Engineer: The target is ribonuclease H from the Rhizobium/Agrobacterium group: MMESSAPHDLQLYVDGSYDPIKRIGGWGVVMLRNNVEVASRSGSIGCADSSAPELLAILEALHWLDENAPGEAATIWSDSTYTVTGCNRWRHIWRTNHWRKRAPNGKGRSRDVPNVDHWKALDTCLTRCDRIEIAWCKGHVGLPWNERADALARQAIQHATVATAVC

The starting design is a 77-residue minibinder: QYNFADFDVEDLIDLGRGILDADPDMFTDEEIRQLRAQLRRLTAGGPLTASDEEAVRLVREIFARYQERLERQRAAQ

Predicted complex (target, then binder):
Amino acid sequence: MMESSAPHDLQLYVDGSYDPIKRIGGWGVVMLRNNVEVASRSGSIGCADSSAPELLAILEALHWLDENAPGEAATIWSDSTYTVTGCNRWRHIWRTNHWRKRAPNGKGRSRDVPNVDHWKALDTCLTRCDRIEIAWCKGHVGLPWNERADALARQAIQHATVATAVC
Amino acid sequence: QYNFADFDVEDLIDLGRGILDADPDMFTDEEIRQLRAQLRRLTAGGPLTASDEEAVRLVREIFARYQERLERQRAAQ
């Protein structure tokens, strides 16, 4: 088992953004080597909630790592406690419970974990890539790379909106 | 480990919903009822009131217990 250590020189900052009126999510990823940006990615997704673009941002970060840095250790930083704790603990619980959450008070039907298909994909990738650390950073406190990932996510929403706008 | 003093209301709601959905067995039924009630209050929106500040404090206490219990569970293995 890999022990916790100093941050790796390969770091990725992820963020998602959601426009509930337009029902469009945006995601952003910034890739750093030795604290210097070497790449960025962003995109949009039609979605019903704010969690989907956050999970997609991590999936895209993992995809980039598989393509561009196979076998390298890295830290992925997210400002979502749900996403970080989900990646580090709850996916294991959900997997053993067939990706179902507990019914309230034990009554009624258990339901799929929200965004279950994203969580299944994350689980597959993270189980395969044991050299990747998922860590939390505080959002909205002036961390430059978290703010840049957020800006990429918001710009992706704006781009998708302009591209599809009608009179 | 998180420092819960750094959590704003959104961070509290985010983690709390995850605990309720994924890991409620780490708590008694009463603790779960309290967590649900306080998260519902915080989710209602609007400017924070004195009772919302109390909800924030109670949720942070529940989260501190969560981390302590996880640590004890790990140490017992």

How does it sit?

Analyst: Every structure and outcome here is computed, with no binding measured. The binder's opening loop lays Tyr2 and Phe7 against target Thr81 and Trp136, while its Asp8 and Asp11 pair with target Lys138. Along the first helix, Asp14 hydrogen-bonds to the target's Ser80–Tyr82 stretch, and Leu15, Ile19 and Ala22 cover target Trp90. Binder Asp21, Asp23 and Asp25 form salt bridges with target Lys101, Arg89 and Arg102, respectively. The third helix adds Tyr66 at target Trp90 and Leu70 at target Arg89.

Engineer: What happens with arginine 74 to glutamate?

Analyst: Computed binding goes down. Arg74, in the third helix, has no stable contact. The glutamate touches target Thr96 and makes a backbone hydrogen bond with Asn97, but in a different pose, so these contacts are not simple additions. The starting design remains the parent.

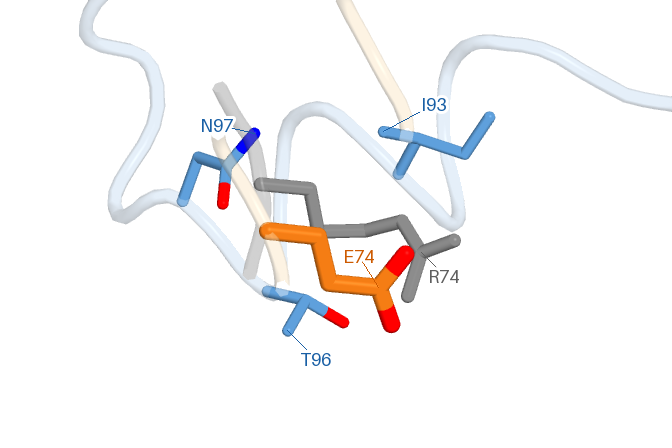
Arginine 74 to glutamate near target Ile93, Thr96 and Asn97, with the old binder overlaid on the new pose: old side chain gray, new orange, target residues blue. Dashes in these pictures mark polar contacts in a single prediction; the text goes by what most predictions agree on, which may be fewer bonds.

Engineer: And aspartate 11 to serine?

Analyst: It scores level with the parent and is not kept. The salt bridge to target Lys138 goes, and serine only grazes Thr81. Binder Asp6 picks up a bridge to that lysine, which may compensate.

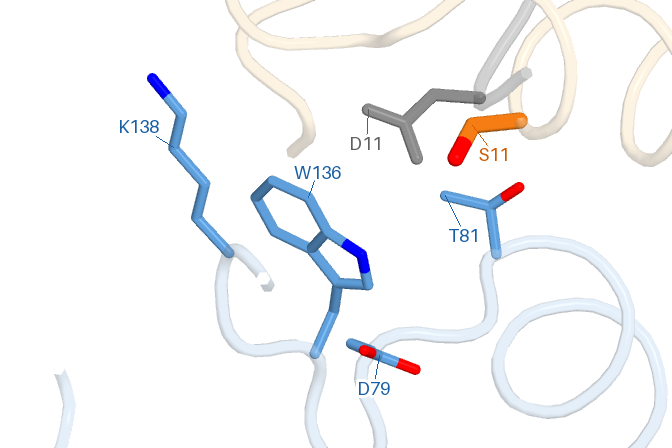
Aspartate 11 to serine, with target Asp79, Thr81, Trp136 and Lys138.

Engineer: What about aspartate 14 to glutamate?

Analyst: This candidate is predicted to bind far more tightly and becomes the parent. Glutamate retains hydrogen bonds to target Ser80, Thr81 and the Tyr82 backbone, and now packs against Ser80 and Thr81 as well as Tyr82. Binder Asp6 also gains contact with target Trp136. The extra methylene probably seats the carboxylate better, despite the like charge of target Glu54 nearby.

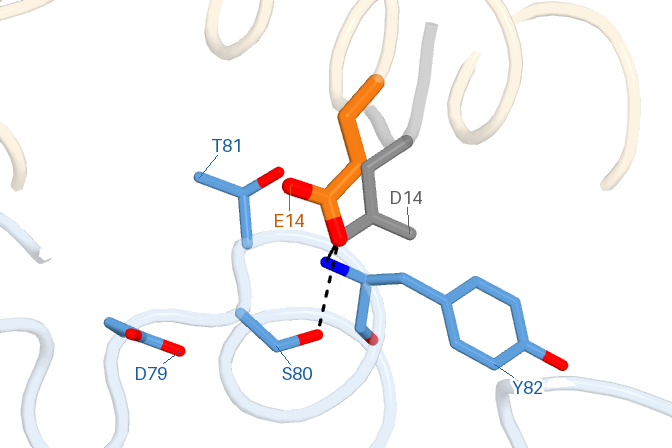
Aspartate 14 to glutamate, with target Asp79, Ser80, Thr81 and Tyr82.

Engineer: Suppose we combine tyrosine 2 to arginine, phenylalanine 7 to methionine and aspartate 21 to histidine.

Analyst: That scores far below the parent, with no reliable placement on the target. It removes the aromatic rings against target Thr81 and Trp136, along with the acid paired with Lys101. Any of these losses could matter.

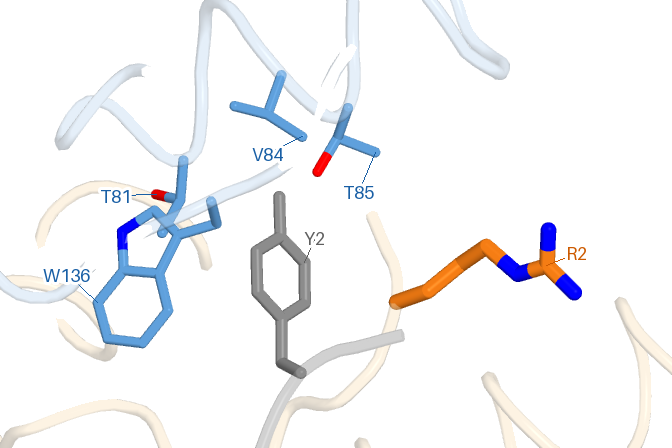
Tyrosine 2 to arginine, overlaid on the parent's pose, with target Thr81, Val84, Thr85 and Trp136.

Engineer: How about leucine 15 to isoleucine, glycine 18 to tryptophan and tyrosine 66 to lysine?

Analyst: Computed binding drops sharply, and the pose is uncertain. All three parent residues face target Trp90: Leu15 packs against it, Gly18 skims it and Tyr66 hydrogen-bonds to it. A bulky tryptophan may not fit where glycine sits, though no mutation can be singled out.

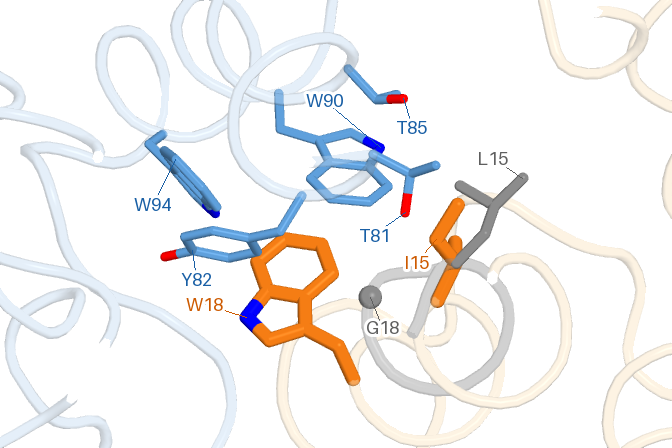
Glycine 18 to tryptophan and leucine 15 to isoleucine, overlaid on the parent's pose, with target Thr81, Tyr82, Thr85, Trp90 and Trp94.

Engineer: And aspartate 8 to glutamate, glutamate 14 to isoleucine and leucine 70 to glutamine?

Analyst: The candidate is far inferior by the score. Ile14 still touches target Tyr82, but its side chain cannot hydrogen-bond. Glu8 loses the bridge to target Lys138, which binder Asp6 takes up, while Gln70 stays against target Arg89. The lost bonds at 14 are a plausible cause, but are not tested alone.

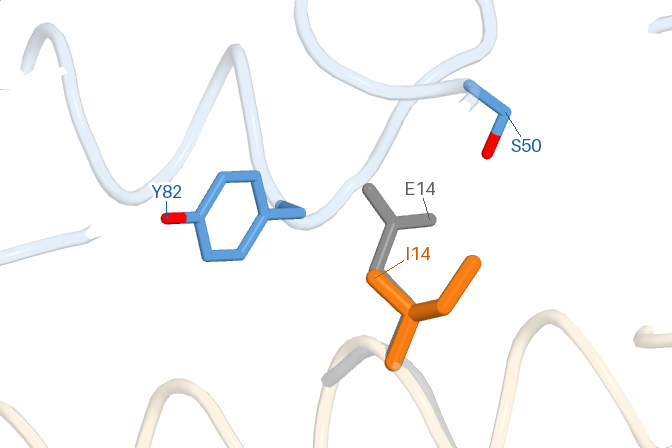
Glutamate 14 to isoleucine, with the old binder overlaid on the new pose, beside target Ser50 and Tyr82.

Engineer: What does leucine 15 to phenylalanine do?

Analyst: Computed binding goes up, making this the parent. The ring keeps leucine's contacts with target Thr81 and Trp90 and also reaches Thr85, so it likely fills that patch more fully. Binder Tyr2 gives up some contacts, while Asp11 and Asp21 gain others.

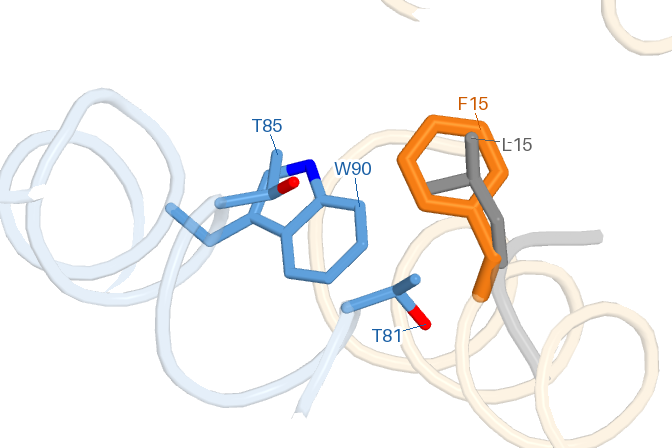
Leucine 15 to phenylalanine, with target Thr81, Thr85 and Trp90.

Engineer: Take glutamate 10 to histidine, valine 56 to isoleucine and leucine 70 to valine.

Analyst: Together they score above the parent, and all are carried forward. Positions 10 and 56 have no lasting target contact before or after, and Val70 rests on target Arg89 as leucine does. Binder Glu14 gains contacts with target Ser80 and Thr81, while Asp11 and Phe15 lose some with Thr81. The contacts don't reveal which mutation helps.

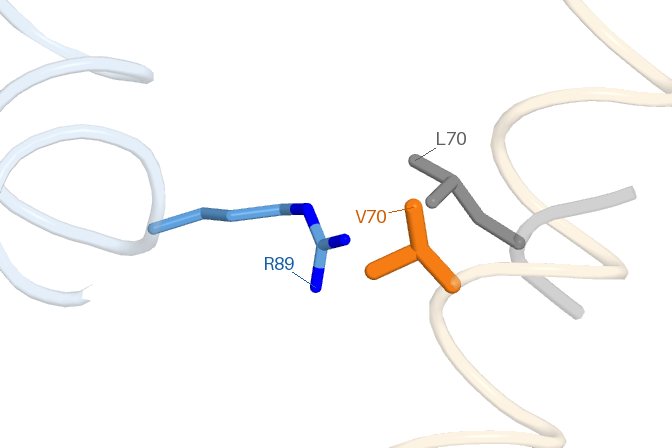
Leucine 70 to valine, with target Arg89.

Engineer: What about aspartate 23 to threonine?

Analyst: It is predicted to bind much more weakly. Asp23, in the loop after the first helix, pairs with target Arg89 and packs against Trp90 and Ile93. Threonine keeps only Trp90, the pose shifts, and binder Glu14 lets go of target Ser80. The salt bridge seems to help position the binder.

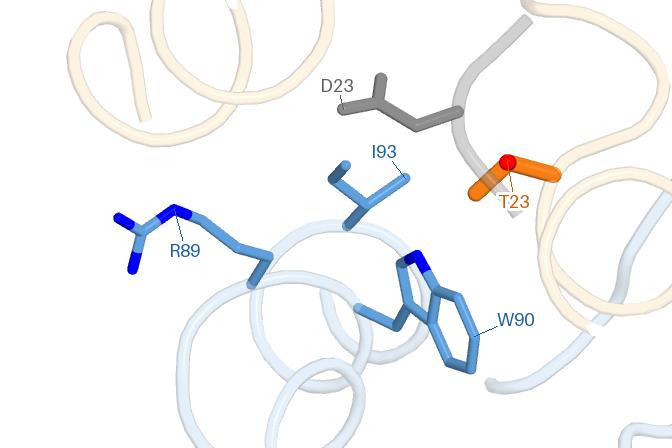
Aspartate 23 to threonine, with target Arg89, Trp90 and Ile93.

Engineer: And glutamine 73 to glutamate?

Analyst: Computed binding is essentially unchanged, so the parent stays. A hydrogen bond to target Arg89 becomes a salt bridge. Perhaps the charge adds little because binder Asp23 already pairs with that arginine.

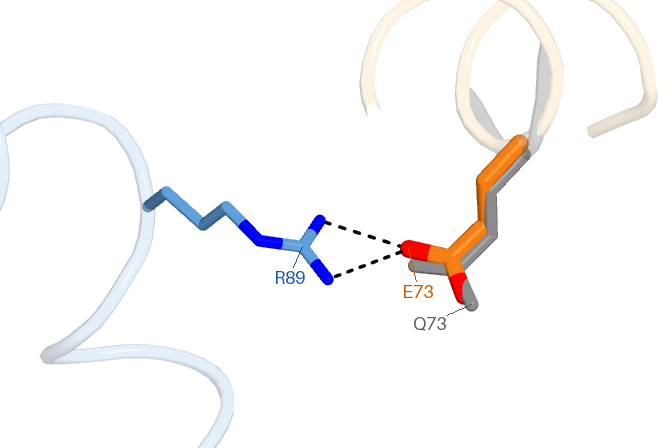
Glutamine 73 to glutamate, with target Arg89.

Engineer: How do asparagine 3 to arginine, aspartate 8 to serine and glutamate 14 to lysine fare?

Analyst: They score far below the parent, without a dependable pose. Asn3 has no regular contact, but Asp8 pairs with target Lys138, and Glu14 bonds to target Ser80–Tyr82. Lysine cannot accept hydrogen bonds as a carboxylate does, which may contribute, though the effects are inseparable.

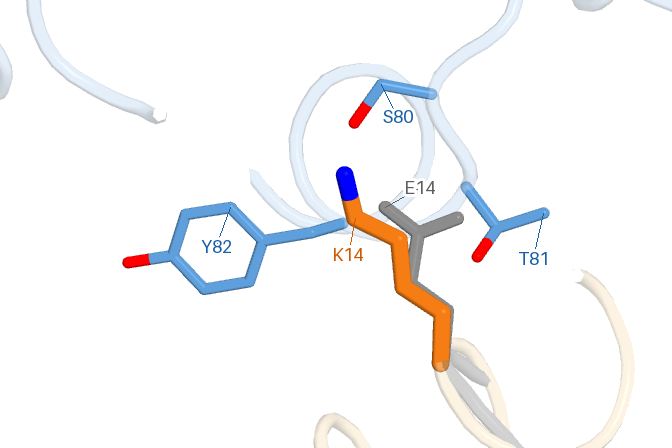
Glutamate 14 to lysine, overlaid on the parent's pose, with target Ser80, Thr81 and Tyr82.

Engineer: What of aspartate 11 to leucine?

Analyst: Computed binding falls steeply. Leucine only brushes target Asp79, Thr81 and Trp136, and both its position and binder Asp8 lose their bridges to target Lys138. Since serine is tolerated in an earlier parent, losing this charge may not be the whole explanation: a bulky nonpolar group probably disturbs its neighbors.

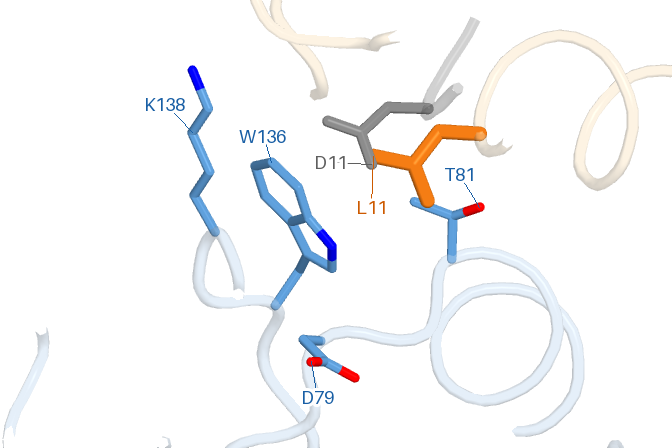
Aspartate 11 to leucine, with target Asp79, Thr81, Trp136 and Lys138.

Engineer: And phenylalanine 7 to tyrosine?

Analyst: It is inferior by the score. Phenylalanine lies against target Thr81 and Trp136, whereas tyrosine holds no consistent contact. The bridges from binder Asp8 and Asp11 to target Lys138 also vanish, suggesting that the added hydroxyl unsettles the loop.

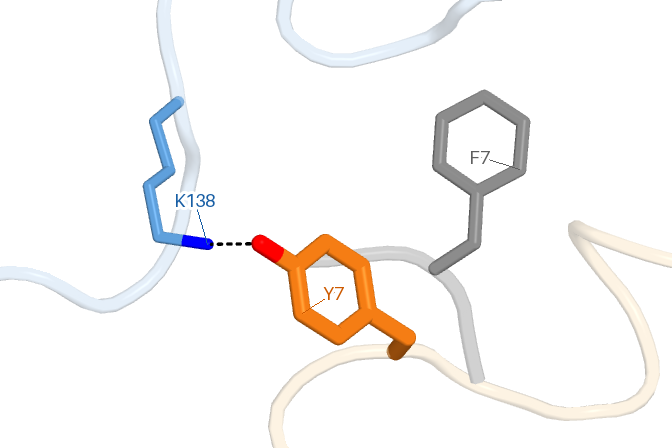
Phenylalanine 7 to tyrosine, with the old binder overlaid on the new pose, beside target Lys138.

Engineer: What about valine 59 to isoleucine?

Analyst: It scores about the same and is not adopted. Neither side chain engages the target from this spot in the third helix.

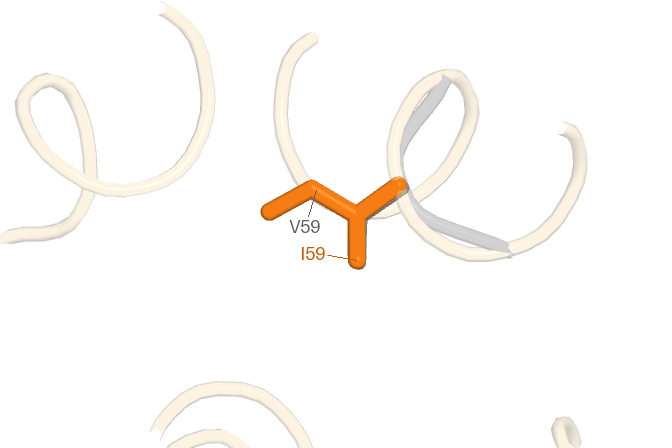
Valine 59 to isoleucine, with no target residue close enough to draw.

Engineer: And phenylalanine 7 to arginine, aspartate 8 to tyrosine and tyrosine 66 to glutamine?

Analyst: The candidate is predicted to bind far more weakly, and no trustworthy pose emerges. It replaces the ring against target Trp136, the acid at Lys138 and the hydrogen-bond partner of Trp90, so the cause may be shared.

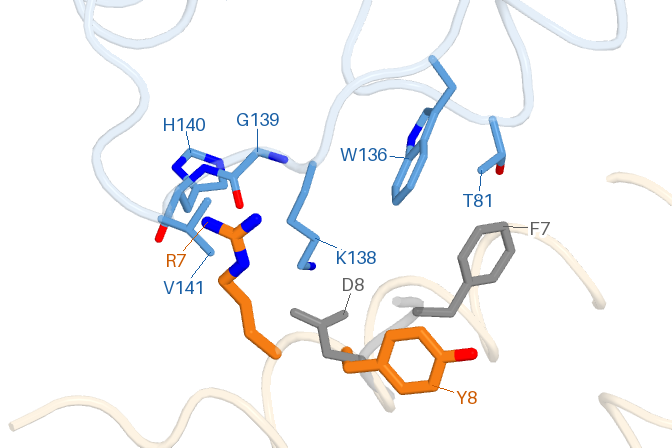
Phenylalanine 7 to arginine and aspartate 8 to tyrosine, overlaid on the parent's pose, with target Thr81, Trp136, Lys138, Gly139, His140 and Val141.

Engineer: Which design comes out best?

Analyst: The one carrying His10, Glu14, Phe15, Ile56 and Val70, which scores far above the start with a confidently predicted interface: QYNFADFDVHDLIEFGRGILDADPDMFTDEEIRQLRAQLRRLTAGGPLTASDEEAIRLVREIFARYQERVERQRAAQ

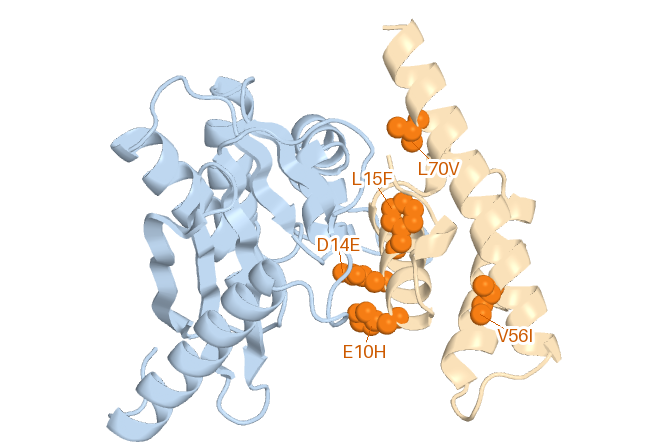
The final complex, with the target pale blue, the binder pale orange and side chains that differ from the start as orange spheres.

Engineer: What does this target want from a binder?

Analyst: The predictions favor glutamate at binder position 14 to hydrogen-bond with target Ser80–Tyr82, phenylalanine at 15 against Thr81, Thr85 and Trp90, phenylalanine at 7 against Thr81 and Trp136, and aspartate at 23 for Arg89. Binder Tyr2, Asp8, Asp21 and Tyr66 also hold the modelled interface, though they are changed only in combinations.

The predictions argue against leucine at 11, tyrosine at 7, threonine at 23 and glutamate at 74, and less directly against bulk at 18 or isoleucine or lysine at 14. Filling out existing contacts while preserving the polar ones appears more useful than adding another salt bridge.